Designing a minibinder against a bacterial mRNA interferase

How can a small protein cover a surface where oily side chains sit among charged groups and exposed backbone? Nonpolar patches reward a close fit, while polar atoms need new partners to replace the water they lose. This site on a bacterial mRNA interferase poses both problems.

Target sequence: MSIDPKRGEIWRIDLEPARGAEMKKTRPAVVISRDSIRHLPLRLVVPLTEMQPHFTAQSWKVLITPDANNGLTKLSAADASQVRGVDLSRFTSRIGKLPPATLDDIAAAIALIVDYKPNSILPSAQAR

Starting minibinder: DLEILKKTRVYFKVEGKWYTVDANSLNENITLSIVEQGDNIWFVFKIIEPDNGRTIYVLVLYDKKTGEVSAYVMYIKNGRKELPDYLELELDED

The starting binder uses side chains from strands 3 to 6 to cover target M51, P53, T56, L63, P66 and L75. Binder Q37 hydrogen-bonds to target E50 and the L75 backbone, and binder K81 to the backbone of target F55, Q58 and K61.

All structures and changes in binding here are computed, not measured. Every mutation is in the binder, and each variant is built on the running best and compared with it.

1. Is it true that S33→H with Y72→I would leave binding unaffected? Prediction: No, binding drops sharply. On strand 3, S33 only grazes target T65, whereas H33 rests against T65 and P66. On strand 6, Y72 covers target P53 and T56, but I72 reaches only T56. Binder Q37 also loses its hydrogen bond to target E50, and binder L83 leaves target A57. A branched side chain may be a poor substitute for a ring against proline, though neither mutation is tested alone. The starting design remains the running best.

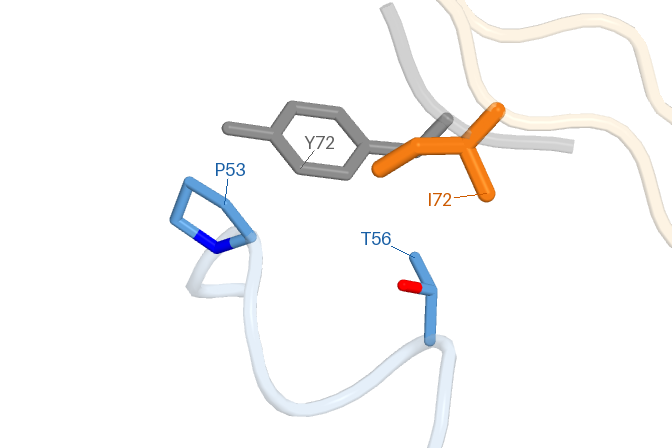
Y72→I beside target P53 and T56, with the old side chain gray, the new one orange and target residues blue. Throughout, dashed lines are the polar contacts of just the one model drawn; only those that persist from model to model count as bonds in the text.

2. Is complex formation favoured or disfavoured by R9→K with Y72→F? Prediction: Favoured. Position 9, on strand 1, makes no lasting target contact with either side chain. F72 lacks the tyrosine hydroxyl but keeps a ring against target P53 and T56. The contacts do not explain the gain or show which mutation supplies it. Both are carried into the new running best.

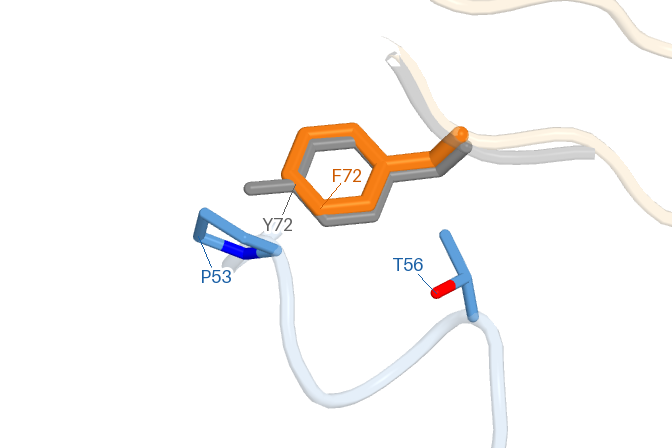
Y72→F beside target P53 and T56.

3. Which bin fits L59→R with L83→I: stronger binder, weaker binder or no change? Prediction: A much weaker binder. In the running best, L59 on strand 5 lies against target L63, and loop residue L83 against target A57. The variant cannot be placed reliably on the target, so its contacts are unknown. Forcing a long, charged arginine against a nonpolar patch is a plausible cause. Neither mutation is kept.

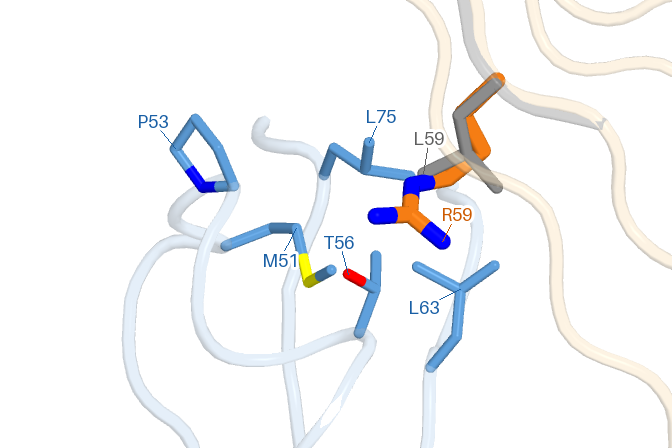
L59→R, with the variant overlaid on the earlier design's pose, near target M51, P53, T56, L63 and L75.

4. In the computational model, does V35→F with F72→H tighten or loosen the complex? Prediction: Neither; it holds about as well. On strand 3, V35 touches target P66, K74 and L75, and the larger F35 trades K74 for T65. H72 retains target P53 and T56, suggesting that a more polar ring can serve here, although the mutations could offset each other. The running best stands.

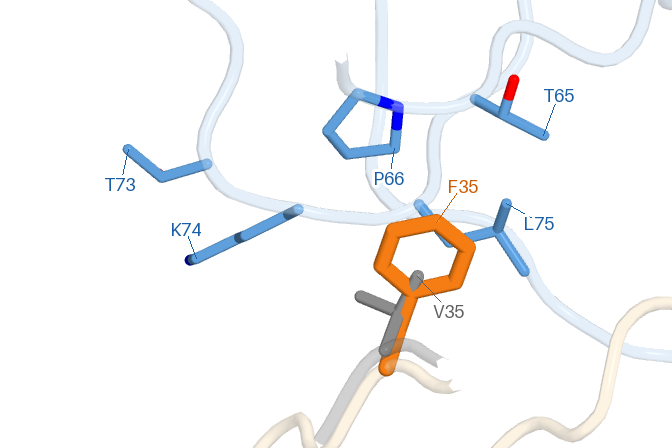
V35→F among target T65, P66, T73, K74 and L75.

5. Could R80→S with L83→H cost the binder some of its grip? Prediction: Yes, the grip loosens. R80 on strand 7 brushes target L112, while the short S80 finds no steady partner. H83 exchanges leucine's contact with target A57 for a hydrogen bond to the T56 backbone. That bond may not repay the lost nonpolar contact, but either mutation could be responsible. Both are dropped.

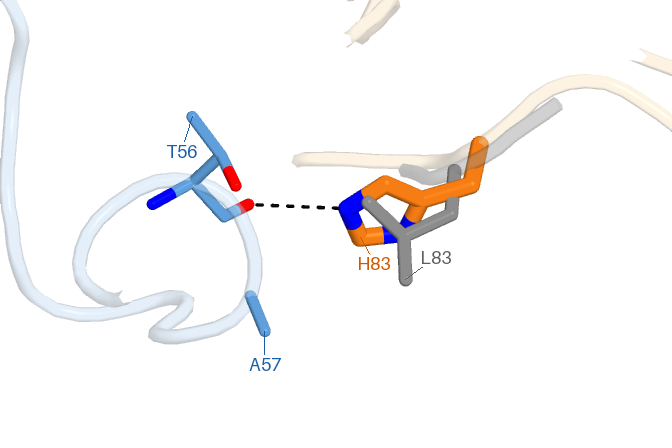
L83→H beside target T56 and A57.

6. True or false: with Y57→F, the binder no longer binds as well as the running best? Prediction: False; it binds about as well. Either ring at this strand 5 position sits against target L63, so the hydroxyl appears to add little. The running best keeps Y57.

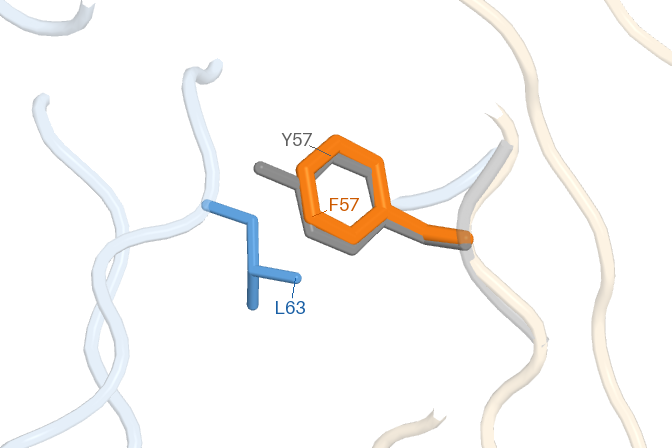
Y57→F beside target L63.

7. Is it true that L83→I alone would leave binding unaffected? Prediction: Yes, essentially unaffected. Isoleucine, similarly sized and equally nonpolar, meets target A57 as leucine does. This points to L59→R as the likely source of the large loss in variant 3. L83 stays.

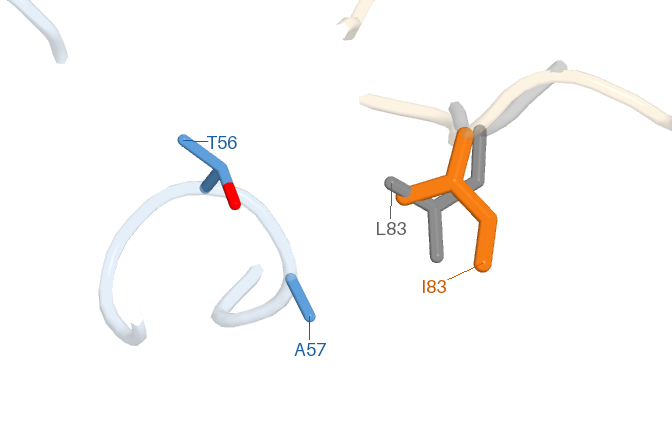
L83→I beside target T56 and A57.

8. Is complex formation favoured or disfavoured by F72→Y with I76→L? Prediction: Neither; formation is about the same. Y72 covers target P53 and T56 just as F72 does, and either side chain at position 76, further along strand 6, only skims target D105. Restoring the hydroxyl has no evident cost, which cautions against crediting its removal for the gain in variant 2. Neither mutation is adopted.

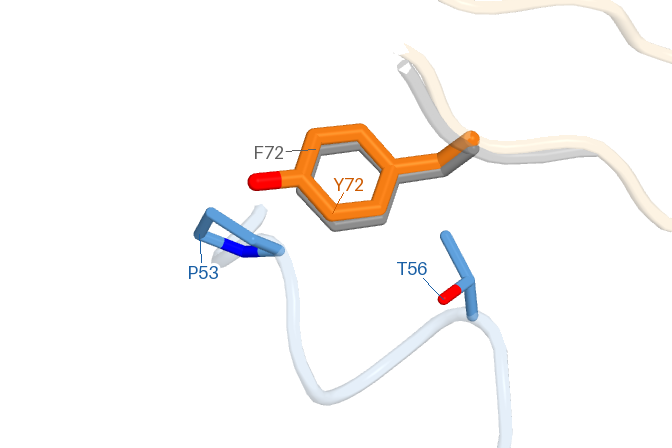
F72→Y beside target P53 and T56.

9. Where does W42→K with L61→V belong: stronger binder, weaker binder or no change? Prediction: A far weaker binder. W42 on strand 4 spreads across target M51, Q52, P53 and L75, while L61 on strand 5 hardly reaches P53. No dependable bound arrangement emerges for the variant. Replacing a broad indole with a narrow, charged lysine is the likelier cause, though it is not isolated. The running best is unchanged.

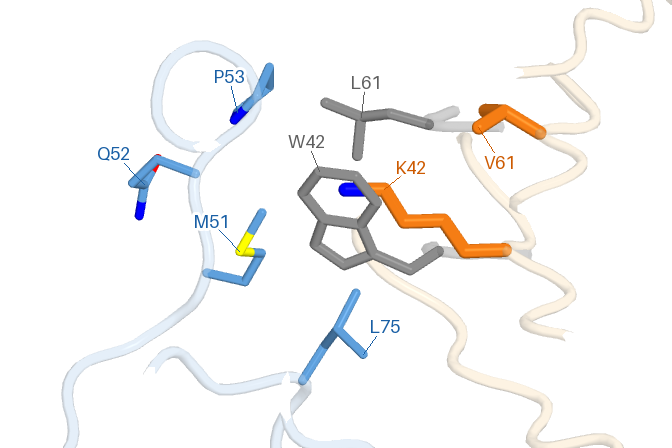
W42→K and L61→V near target M51, Q52, P53 and L75.

10. Does M74→L with K81→R tighten or loosen the modelled complex? Prediction: It loosens the complex. M74 on strand 6 spans target T56 and L63, but the shorter leucine reaches only T56. On strand 7, R81 keeps lysine's hydrogen bonds to the backbone of target F55 and Q58, while swapping K61 for T56. Either the lost nonpolar contact or the rearranged bonding could account for the decline. Both mutations are set aside.

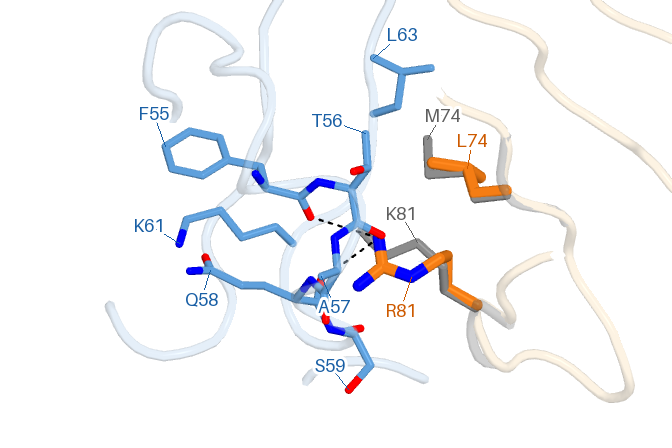
K81→R and M74→L with target F55, T56, Q58, S59, K61 and L63.

11. Could M74→S cost the binder some of its grip? Prediction: Yes, the grip weakens. Where methionine lies across target T56 and L63, the small, polar serine loses L63 and scarcely meets T56. Since this mutation comes alone, it suggests that position 74 needs enough nonpolar bulk to bridge them. S74 is not kept.

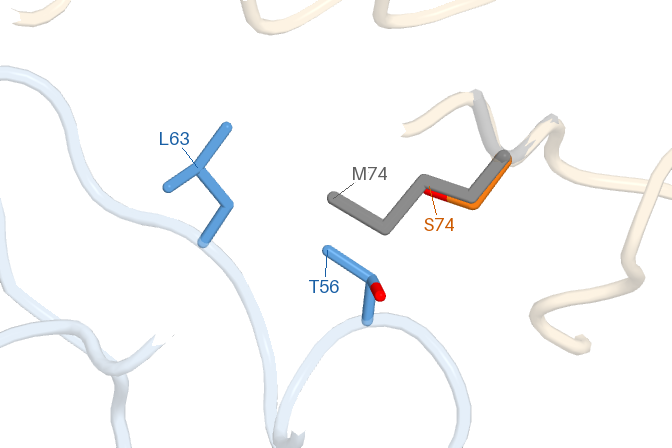
M74→S beside target T56 and L63.

12. True or false: with F72→W and M74→F, the binder no longer binds as well as the running best? Prediction: False; it binds better now. W72 still covers target P53 and T56, and F74 still bridges target T56 and L63, although binder Q37 no longer nestles against target L75. Larger, rigid rings may fit the same partners more fully, but this pair alone cannot assign the credit. Both mutations enter the running best.

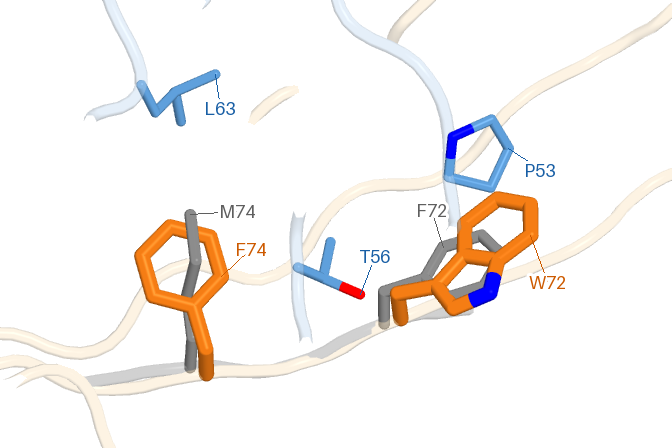
F72→W and M74→F with target P53, T56 and L63.

13. Is it true that G79→H would leave binding unaffected? Prediction: No, binding rises. Lacking a side chain, loop residue G79 makes only glancing contact with target A108. H79 reaches the same target helix, resting on D104 and hydrogen-bonding to D105. Its imidazole can donate a hydrogen bond to a carboxylate, so the gain probably comes from this added foothold on an acidic patch. The variant becomes the running best.

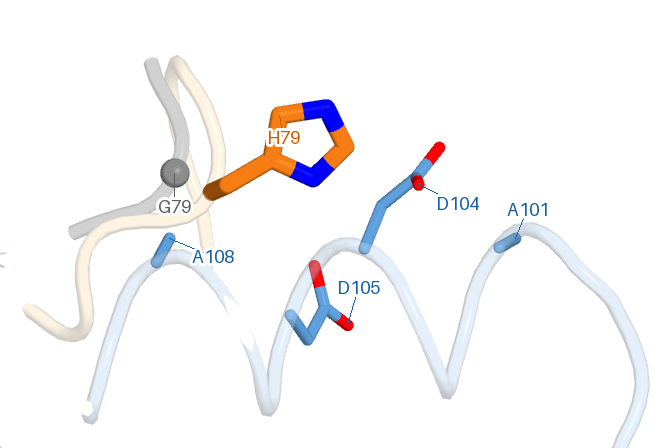
G79→H near target A101, D104, D105 and A108.

14. Is complex formation favoured or disfavoured by L59→T? Prediction: Strongly disfavoured. In the running best, L59 lightly touches target M51, T56 and L63, and T59 holds none of these steadily. Such faint contacts hardly explain so large a loss. Leucine may fill space between the binder's aromatic side chains and exclude water, a role that would suit neither threonine nor the arginine of variant 3. L59 is retained.

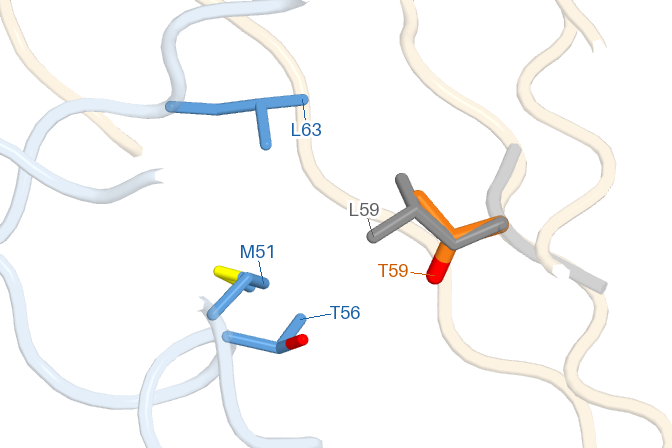
L59→T near target M51, T56 and L63.

15. Which bin fits S33→N with I76→L: stronger binder, weaker binder or no change? Prediction: No appreciable change. N33 makes fuller contact with target T65 than serine does, while L76, like isoleucine, remains at the fringe of target D105. A closer contact evidently need not improve predicted binding, perhaps because a polar side chain gives up water to make it. Neither mutation is carried forward.

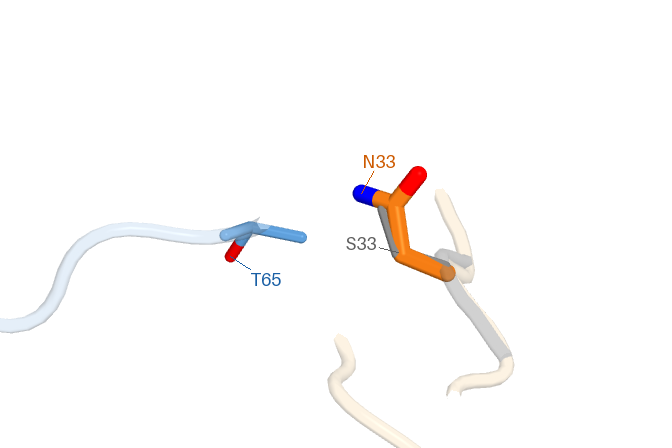
S33→N beside target T65.

16. In the computational model, does W72→F tighten or loosen the complex? Prediction: Neither; its strength is essentially unchanged. The smaller ring still covers target P53 and T56, while binder Q37 regains packing against target L75 and binder W42 against target Q52. Tryptophan's extra size appears dispensable, making M74→F the likelier source of the gain in variant 12. The running best keeps W72.

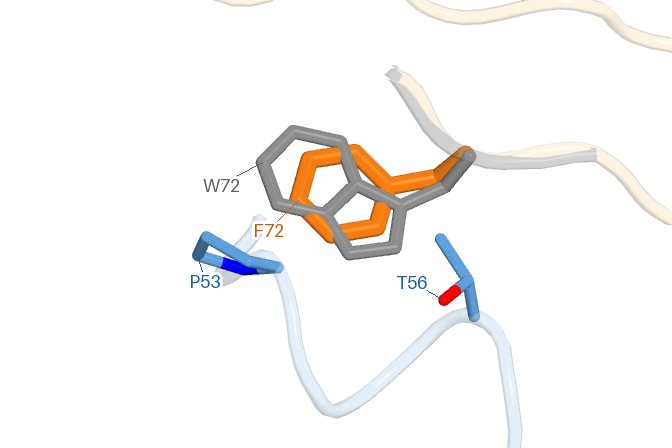
W72→F beside target P53 and T56.

17. Could Q37→R with F74→W cost the binder some of its grip? Prediction: Yes, the grip loosens. Q37 on strand 3 hydrogen-bonds to target E50 and the L75 backbone. R37 forms a salt bridge with E50, but loses the backbone bond and brings positive charge close to target K74. Binder W74 keeps phenylalanine's contacts with target T56 and L63. Repulsion and the lost bond may outweigh the salt bridge, though the bulkier ring could also contribute. Both mutations are discarded.

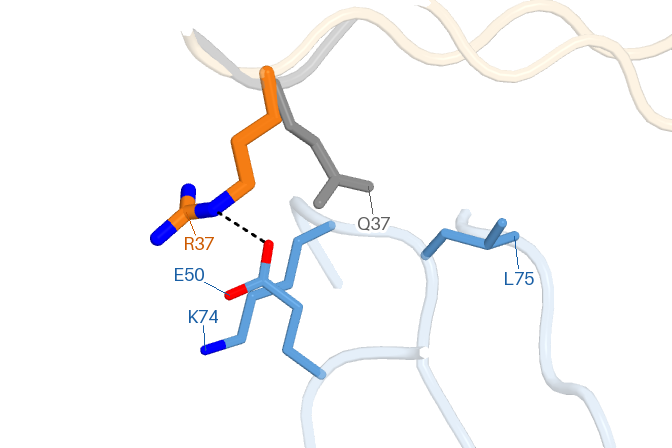
Q37→R with target E50, K74 and L75.

18. True or false: with I76→L alone, the binder no longer binds as well as the running best? Prediction: False; it binds about equally well. Both isomers only graze target D105, whose charge offers little to a hydrocarbon side chain. This agrees with variants 8 and 15, and suggests that their other mutations are also close to neutral. I76 stays.

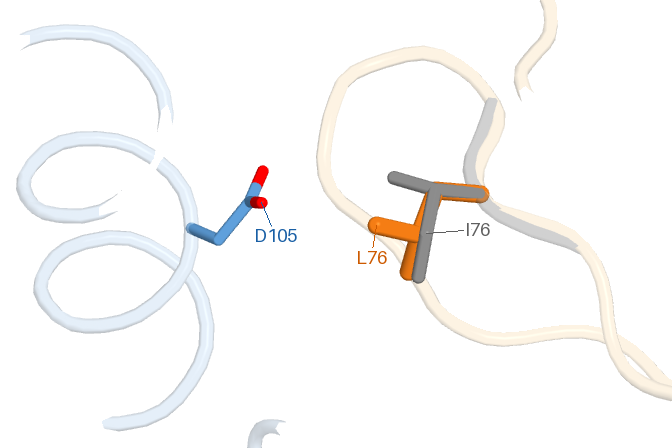
I76→L beside target D105.

19. Is it true that Q37→K with K81→N would leave binding unaffected? Prediction: No, binding falls steeply. Like arginine, K37 pairs with target E50 but sits near the positive target K74 and gives up the L75 backbone bond. N81 preserves the hydrogen bonds to the backbone of target F55, Q58 and K61, and adds one from its own backbone to target S59. Elsewhere, despite some new contacts, binder W42 loses target M51 and binder W72 loses target T56. Repulsion at position 37, lost charge at 81 or a shifted fit could each contribute. Neither mutation is kept.

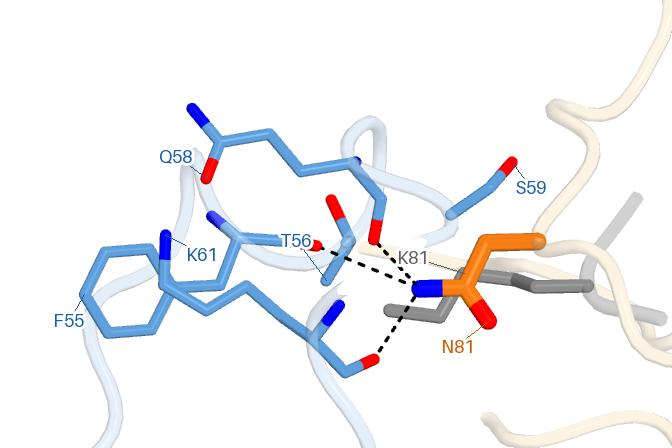
K81→N with target F55, T56, Q58, S59 and K61.

The overall best is variant 13, which carries R9→K, Y72→W, M74→F and G79→H relative to the start. It is predicted to bind far better than the starting design, and its interface is modelled with confidence.

Final sequence: DLEILKKTKVYFKVEGKWYTVDANSLNENITLSIVEQGDNIWFVFKIIEPDNGRTIYVLVLYDKKTGEVSAWVFYIKNHRKELPDYLELELDED

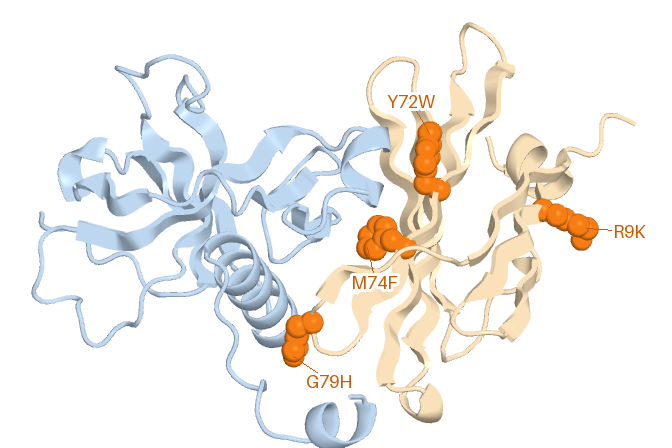
The whole final complex, with the target pale blue, the binder pale orange and the side chains that differ from the start as orange spheres.

What does this target want from a binder? The predictions favour a broad nonpolar face with well-matched polar groups around it. Binder W42 covers target M51, P53 and L75, supported by binder V35 and V44 near L75. Position 72 suits an aromatic ring against target P53 and T56, with little preference among those tried. Position 74 needs to bridge target T56 and L63, and phenylalanine appears to do this best. Leucine at 59, tyrosine or phenylalanine at 57, and leucine or isoleucine at 83 complete the face.

Among the polar positions, the clearest predicted gain comes from histidine at 79, facing target D104 and D105. The predictions also favour keeping neutral Q37 between target E50 and K74, and binder K81 against the target backbone, although these are only ever changed alongside another mutation. They argue against polar or charged residues at 59 and a small polar one at 74. Less directly, they discourage positive charge at 37 or 42 and loss of the ring at 72. A new hydrogen bond or salt bridge is no guarantee of better predicted binding when it displaces a contact that already fits.